Reshaping a minibinder against a CBS domain protein

The starting design is a 68-residue minibinder with three helices, set against a largely helical face of a CBS domain-containing protein from Halobacteria.

Target sequence: MTVRDIARPKDELVTATIDTPIQELAKMMEDRMVGSVIVADGDSVEGIVTDRDIALKCVGAGGSVSEMKAKDVMTEKPFTVDANTGVYELFRKMHEHGVRRAPIVDDGKLSGIITFDDLLVLLEDEMHELSEIVRAGSPPYTPA

Starting design: MSEEEEKEEFKELLEILIRVAERRGNPGSFMIIYLKLAKENAGDKEAGEEIYREYERMEEEFFLRRRR

Modelled complex:
């Protein structure tokens, strides 16, 4: 199982440019129900902005927010993962880097995003399916 | 841009960020509390500096800086 098999598709991505105002980023997060926005130039990943990034930077700027843009708050050159990466390797890398989400690249081009929550849901579903198989194959211990 | 307009723009941004954070998770999280304090004290320069200093201290000690 690779990251490509489970990543959110490119058409569901929420993206912006380096010049996108932070107010627009926050509104995109609210409207699209996401906690992060990928900052891109076409298919090239420039950065990632989280709601936390905006919060920290806008208060740190003393409330002077009218000229702040994605480039002022984003994590540049964020941790990204190749679409052919194995899911367990992804788990390890996300833990090591302390990230809950990562842009997915395929041949260097932005192709999706994966979150830690998406991975947990997938693993829960896999464990449930395996449990059903075990129950079906174990009649001596469950006579009913 | 007037000082009042800047304050209102800042407060509107904080309101959006609070709603985003509350929907995602823990309503009692330090981030949500921090944002609410910043909004309540928008335009009060001395209060704003204290909130920023307090957050900076906590961020260094607990919230974002982990040694592992």
């Amino acid at each position: 199982m690779t990251v490509r098999d489970i990543a959110r598709p490119k058409d569901e991505l929420v993206t912006a440019t380096i010049d996108t105002p932070i107010q627009e980023l926050a509104k995109m997060m609210e409207d699209r129900m996401v906690g992060s926005v990928i900052v891109a130039d076409g298919d090239s990943v420039e950065g990632i902005v989280t709601d936390r990034d905006i919060a920290l930077k806008c208060v740190g700027a003393g409330g002077s927010v009218s000229e702040m843009k994605a480039k002022d708050v984003m994590t540049e050159k964020p941790f990204t993962v190749d679409a052919n990466t194995g899911v367990y390797e992804l788990f390890r890398k996300m833990h090591e880097h302390g990230v809950r989400r990562a842009p997915i690249v395929d041949d260097g081009k932005l192709s999706g995003i994966i979150t830690f929550d998406d991975l947990l849901v997938l693993l829960e579903d896999e464990m449930h399916e395996l449990s059903e198989i075990v129950r079906a194959g174990s009649p001596p211990y469950t006579p009913a | 841009m007037s000082e009042e307009e800047e304050k209102e723009e800042f407060k509107e941004l904080l309101e959006i960020l609070i709603r985003v954070a509350e929907r995602r998770g823990n309503p009692g999280s330090f981030m949500i509390i921090y944002l609410k304090l910043a909004k309540e004290n928008a335009g009060d320069k001395e209060a704003g500096e204290e909130i920023y200093r307090e957050y900076e201290r906590m961020e260094e000690e607990f919230f974002l800086r982990r040694r592992r």

The binder's first helix lays F10, L13, I16, L17 and V20 across a mostly nonpolar patch that includes the target's I22, A26, I54, A55 and C58. Its other helices cover the target's R52, L56 and V59. Every structure and binding change here is a computer prediction, not an experimental observation. Each variant is built on the baseline, meaning the best design so far, and compared with it.

In which direction does E9A+F62E push binding? The binder's E9 hydrogen-bonds to target Q23 and rests against target V65 and S66, while F62 has no steady contact. Predicted binding stays about where it was, so the baseline stands. A9 only grazes target V65, but the binder's E6 picks up hydrogen bonds to target S66 and the V65 backbone, which may offset the loss.

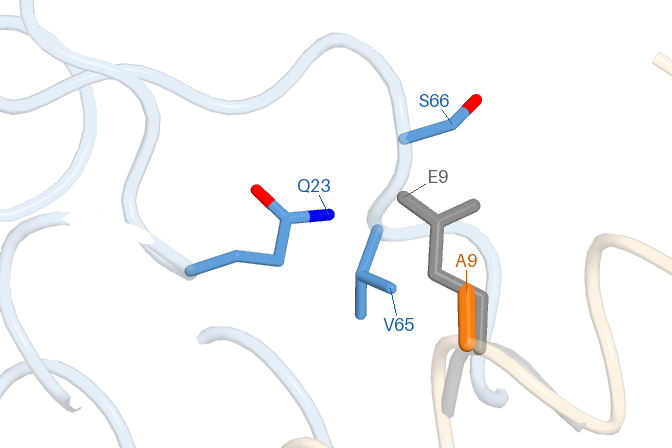
E9A beside target Q23, V65 and S66, with the old side chain in gray, the new one in orange and target residues in blue. Only one of the repeated predictions is pictured each time, with dashes for its possible hydrogen bonds; the text follows the consensus of the predictions, so the two can differ.

Does Y55T+L64R sacrifice binding strength? The binder's Y55 hydrogen-bonds to target R52 and leans on target L56, while L64 is off the interface. Yes, predicted strength falls. T55 keeps the L56 contact but loses the hydrogen bond, and R64 finds no partner. Threonine is probably too short to stand in for the tyrosine.

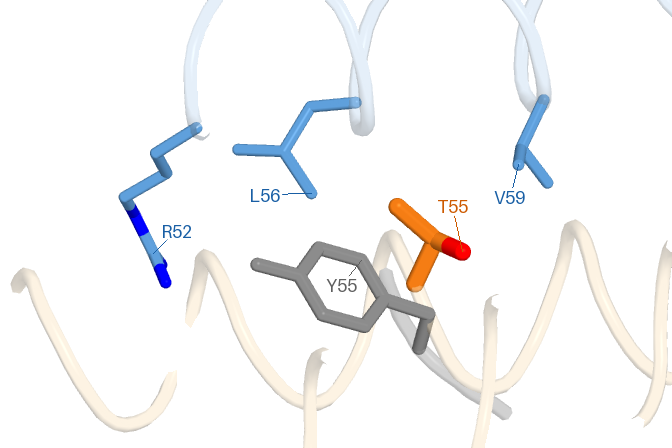
Y55T with target R52, L56 and V59.

Should I prioritize F10L+L13P+I16T+E50R when choosing which binders to make? The binder's F10 covers target C58 and V59, L13 sits among target I22, I54, C58 and V65, and I16 meets target A26 and E30. E50 has no steady contact. No, predicted binding falls steeply, and no reliable bound structure emerges. Proline in mid-helix is a natural suspect, though the neighboring nonpolar side chains shrink too.

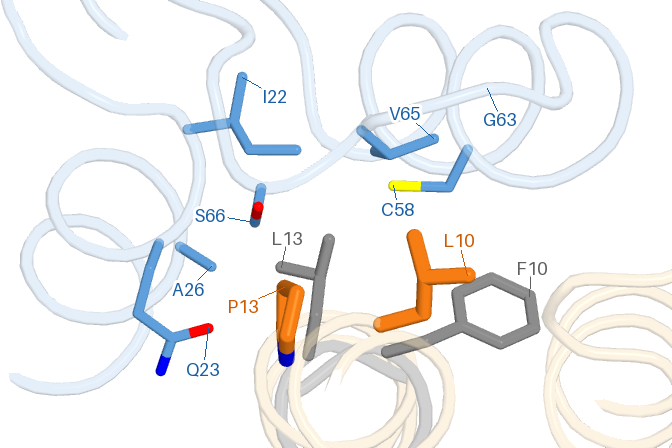
L13P and F10L with target I22, Q23, A26, C58, G63, V65 and S66.

Which way does E9L+M31F+I33N+F63Y move binding? The binder's E9 sits by target Q23, V65 and S66, and M31 lies on target R52 and A55. F63 grazes target R52, and I33 has no steady contact. Predicted binding moves upward, and this becomes the baseline. L9 keeps the same neighbors without the hydrogen bond, F31 extends to target D51, and N33 and Y63 stay off the interface. The binder's E6 again bonds near target S66. Added nonpolar coverage may help, but no substitution can be credited alone.

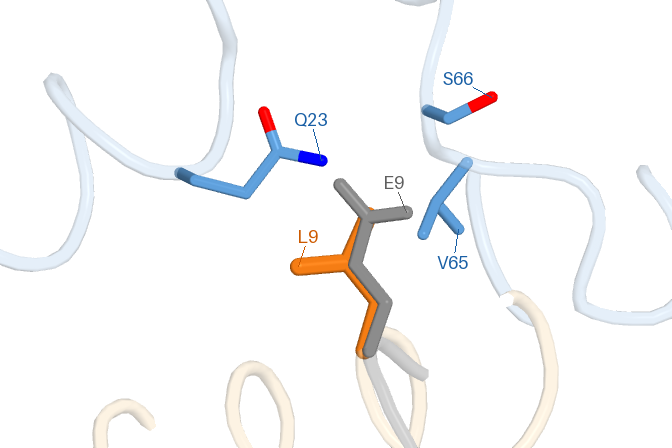
E9L with target Q23, V65 and S66.

Does M1Q+L17I cost binding strength? The binder's M1 touches target S66, and L17 fits against target D51, I54 and A55. Yes, the model predicts weaker binding. Q1 keeps its contact, while I17 trades target A55 for A26. Isoleucine branches closer to the backbone than leucine, which may suit this spot less well.

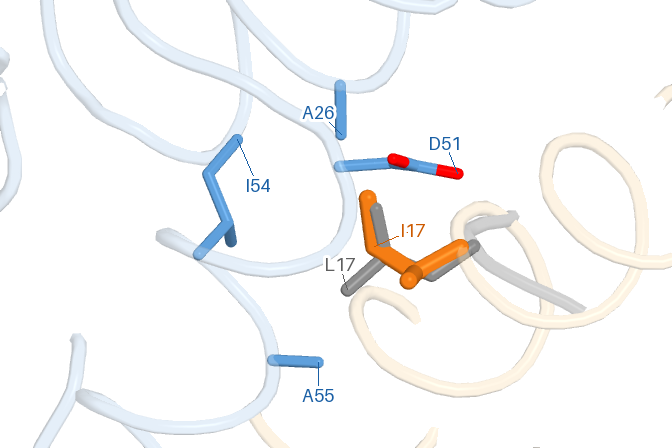
L17I with target A26, D51, I54 and A55.

Should I prioritize I16F+R23E? The binder's I16 lies on target A26 and E30, while R23 hydrogen-bonds to the target's E30 backbone and rests on its M33. No, predicted binding drops sharply, with no trustworthy placement on the target. Glutamate cannot donate that hydrogen bond and would bring negative charge near target E30. The phenylalanine may also be too bulky.

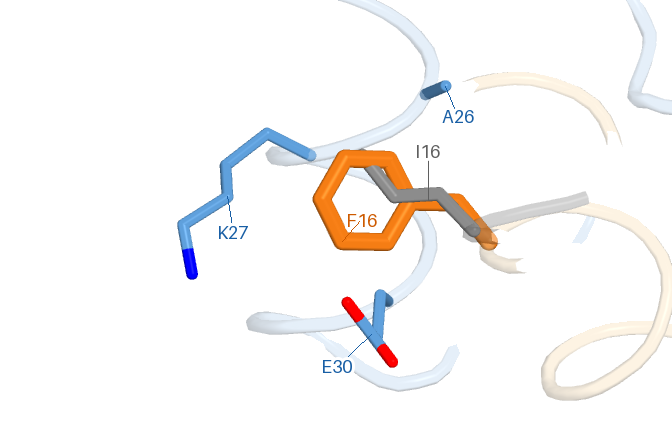
I16F with target A26, K27 and E30.

In which direction does I16L+R23K push binding? Here the same binder residues, beside target A26, E30 and M33, keep their chemical class. Predicted binding goes downward. L16 adds target K27, but K23 only brushes target E30, giving up the backbone bond and M33. The binder's L35 also leaves target A55. Positive charge alone may not replace arginine's reach and shape.

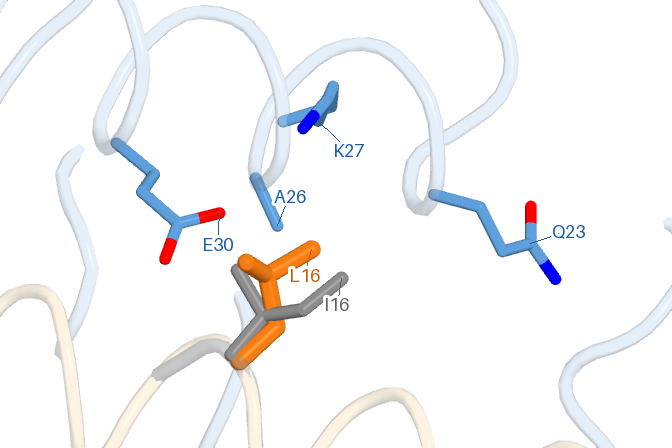
I16L with target Q23, A26, K27 and E30.

Does L14A+R23I+R24A+Y55F sacrifice strength? On the binder, L14 grazes target C58, R23 bonds to the target's E30 backbone, R24 touches target G35 near the like-charged R101, and Y55 bonds to target R52. Yes, the predicted loss is large. A14 and A24 make no steady contact, while I23 and F55 keep their packing but cannot form the hydrogen bonds. These losses probably add up, outweighing any relief from repulsion.

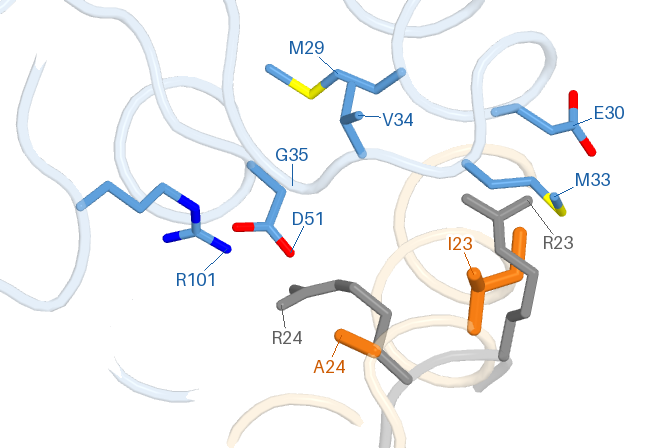
R24A and R23I with target M29, E30, M33, V34, G35, D51 and R101.

Is A21K+F31M+Y34F+A42G worth prioritizing? The binder's A21 just reaches target D51, F31 covers target D51, R52 and A55, and Y34 lies on target L56 and V59. A42 has no steady contact. No, predicted binding falls. K21 forms a salt bridge with target D51 and F34 keeps its neighbors, but M31 shifts to target L56. The new bridge may not repay that displacement, or G42 may loosen the binder's loop.

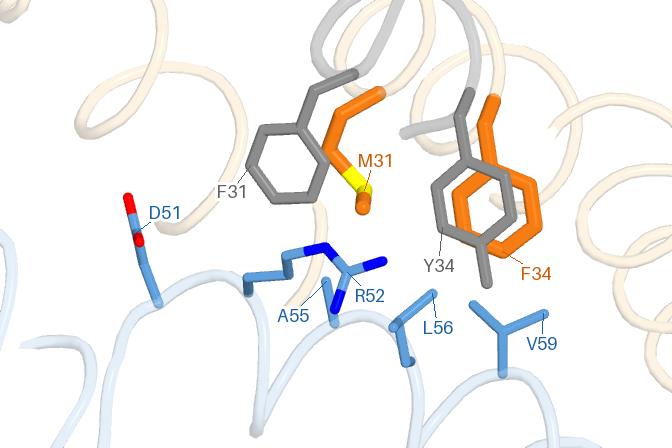
F31M and Y34F with target D51, R52, A55, L56 and V59.

Where does G48E+Y52V take binding? The binder's G48 skims target V59, and Y52 spreads over target L56, V59 and G60. Predicted binding rises, making this the new baseline. E48 lightly touches target V59 and G60, and V52 keeps only V59. Elsewhere, the binder's Y34 gains a hydrogen bond to the target's A55 backbone and E6 gains one to target S64, though F10 and L13 lose some packing. Perhaps the smaller valine lets the helices settle differently, while glutamate supports a helix better than glycine.

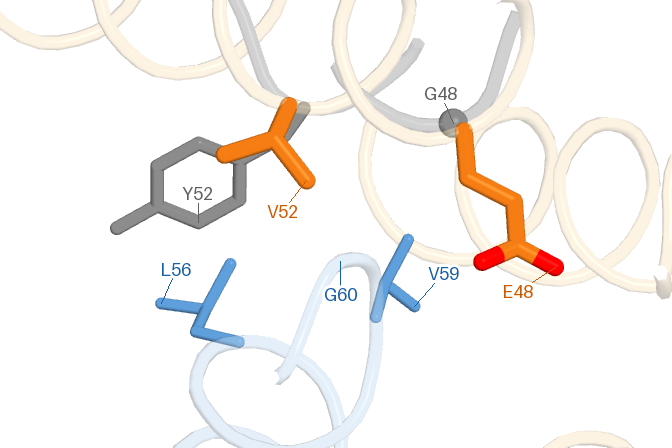
Y52V and G48E with target L56, V59 and G60.

Does L13A+E48Q give up binding strength? The binder's L13 now sits on target I22, I54 and C58, while E48 is only lightly engaged at target V59 and G60. Yes, predicted strength drops a long way, and the model cannot place the binder with confidence. Alanine would leave a gap in the nonpolar patch, which seems likelier to matter than the change at the edge.

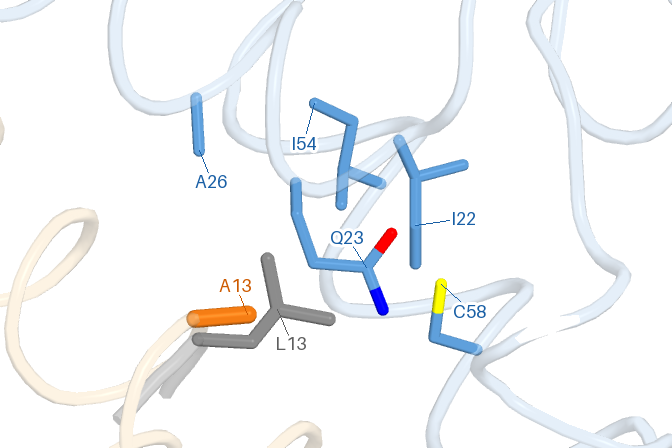
L13A with target I22, Q23, A26, I54 and C58.

Should I prioritize L13F+I16V? The binder's L13 rests on target I22, I54 and C58, with I16 alongside on target A26 and E30. No, predicted binding is far weaker. V16 keeps its neighbors and F13 adds target Q23, A26 and V65, yet the binder's M1 and E6 lose contacts near target S64 and S66. The ring may wedge the start of the helix away, so touching more residues need not mean fitting better.

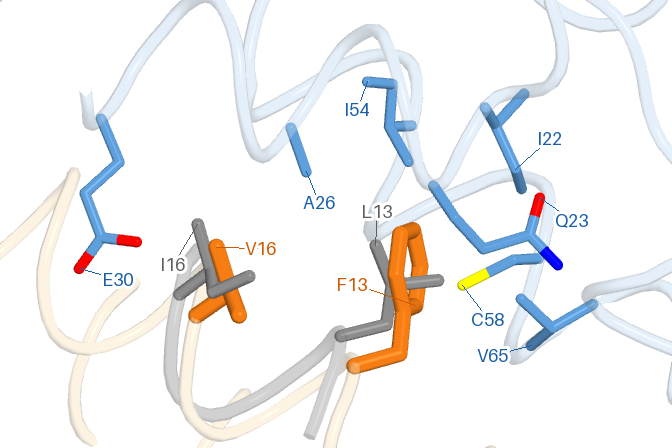
L13F and I16V with target I22, Q23, A26, E30, I54, C58 and V65.

In which direction does L13Q+R23Q push binding? The binder's L13 occupies the patch around target I22, and R23 in this baseline rests on target M33. Predicted binding goes sharply downward. Q13 hydrogen-bonds to the target's I22 backbone but leaves C58, and the binder's Q23 bonds to the target's E30 backbone. Burying a polar amide among nonpolar groups probably costs more than these bonds return.

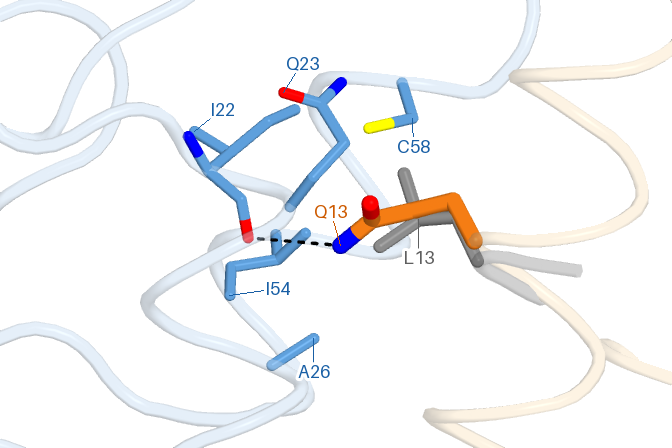
L13Q with target I22, Q23, A26, I54 and C58.

Does L13E+F31I sacrifice strength? The binder's L13 covers target I22, I54 and C58, and F31 covers target D51, R52 and A55. Yes, the predicted loss is severe, and no dependable complex emerges. A charge is costly to bury without a partner, which probably counts against E13, though losing the ring at 31 may contribute.

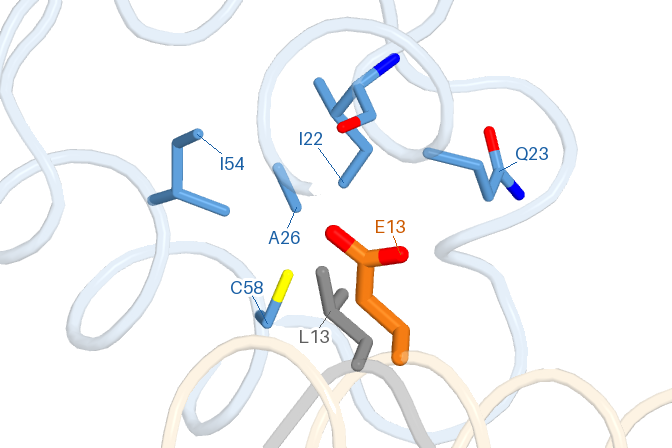
L13E with target I22, Q23, A26, I54 and C58.

Would I put E6M+L17I ahead of the baseline? The binder's E6 hydrogen-bonds to target S64 and S66, and L17 lies on target D51, I54 and A55. No, predicted binding falls heavily. M6 loses those bonds and touches target G63 instead. I17 again swaps target A55 for A26, and the binder's Y34 lets go of A55 as well. The drop exceeds that of the earlier L17I variant, hinting that E6 matters, though the baselines differ.

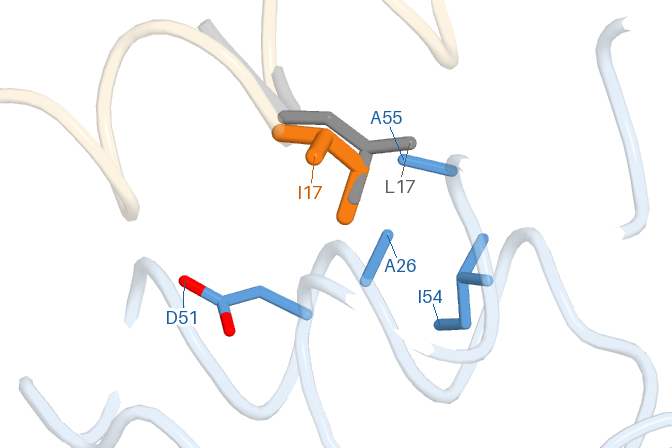
L17I with target A26, D51, I54 and A55.

Which way does R24Y+F31M move binding? In this baseline the binder's R24 forms a salt bridge with target D51, and F31 covers target D51, R52 and A55. Predicted binding stays roughly put, and the baseline is kept. Y24 hydrogen-bonds to the backbone of the target's M33, V34 and G35. M31 keeps target R52 and A55, while the binder's Y55 loses its bond to R52. Gains on the target's loop plausibly balance the losses.

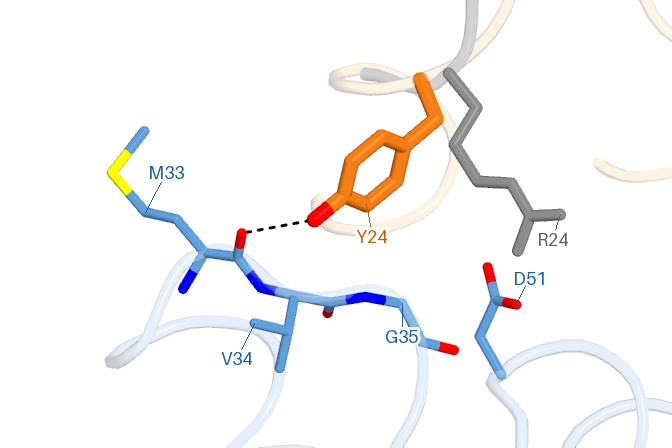
R24Y with target M33, V34, G35 and D51.

Does L13H+R23L cost strength? The binder's L13 contacts target I22, I54 and C58, and R23 contacts target M33. Yes, predicted binding is much weaker, and the bound arrangement is too uncertain to read. Histidine's rigid, polar ring is probably a poor match for the leucine's site, though the lost arginine may share the blame.

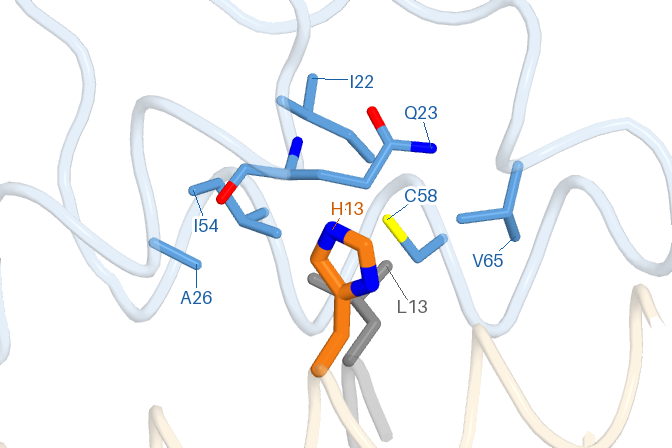
L13H with target I22, Q23, A26, I54, C58 and V65.

Should I prioritize Y34F+E49K? The binder's Y34 bonds to the target's A55 backbone and lies over its A55, L56 and V59, while E49 has no steady contact. Yes, predicted binding rises, and this becomes the baseline. F34 keeps the packing without the hydrogen bond, and K49 reaches target G60. The hydroxyl seems dispensable, but Y34F also appeared in a weaker variant, so the gain cannot be assigned to it alone.

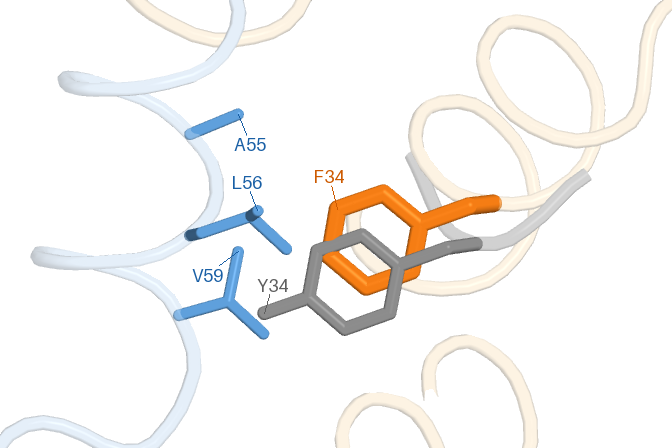
Y34F with target A55, L56 and V59.

That variant is the best overall. It carries E9L+M31F+I33N+Y34F+G48E+E49K+Y52V+F63Y, has a confidently modelled interface, and is predicted to bind far better than the starting design.

Final design: MSEEEEKELFKELLEILIRVAERRGNPGSFFINFLKLAKENAGDKEAEKEIVREYERMEEEFYLRRRR

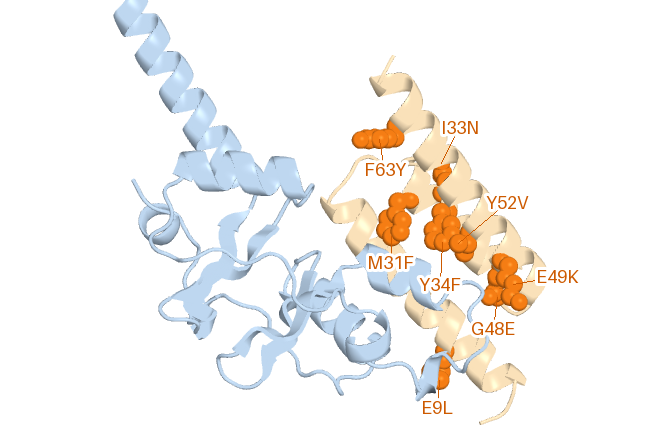
The final complex, with the target in pale blue, the binder in pale orange and the side chains that differ from the start as orange spheres.

So what does this target want? The predictions favor a snug nonpolar core, with binder L13 on target I22 and I54, flanked by F10, I16, L17 and V20. Every variant that replaces L13, whether with something smaller, larger or more polar, fares far worse, although each carries other substitutions. The best design also lays phenylalanines at 31 and 34 over the target's helix from D51 to V59, with a compact valine at 52 and a leucine at 9 near target S66.

Around that core, the predictions favor polar side chains that reach particular partners: binder E6 by target S64 and S66, R23 by target E30 and M33, and Y55 by target R52. The final model adds salt bridges from binder R19 to target E30 and from binder E59 to target R52, neither tested by substitution, and places E48 and K49 by target G60. Position 24 appears to accept arginine or tyrosine. The predictions argue against proline or buried polar groups in the core, isoleucine at 17 and replacing R23. They also warn against judging a design by a new hydrogen bond or salt bridge without checking what it displaces.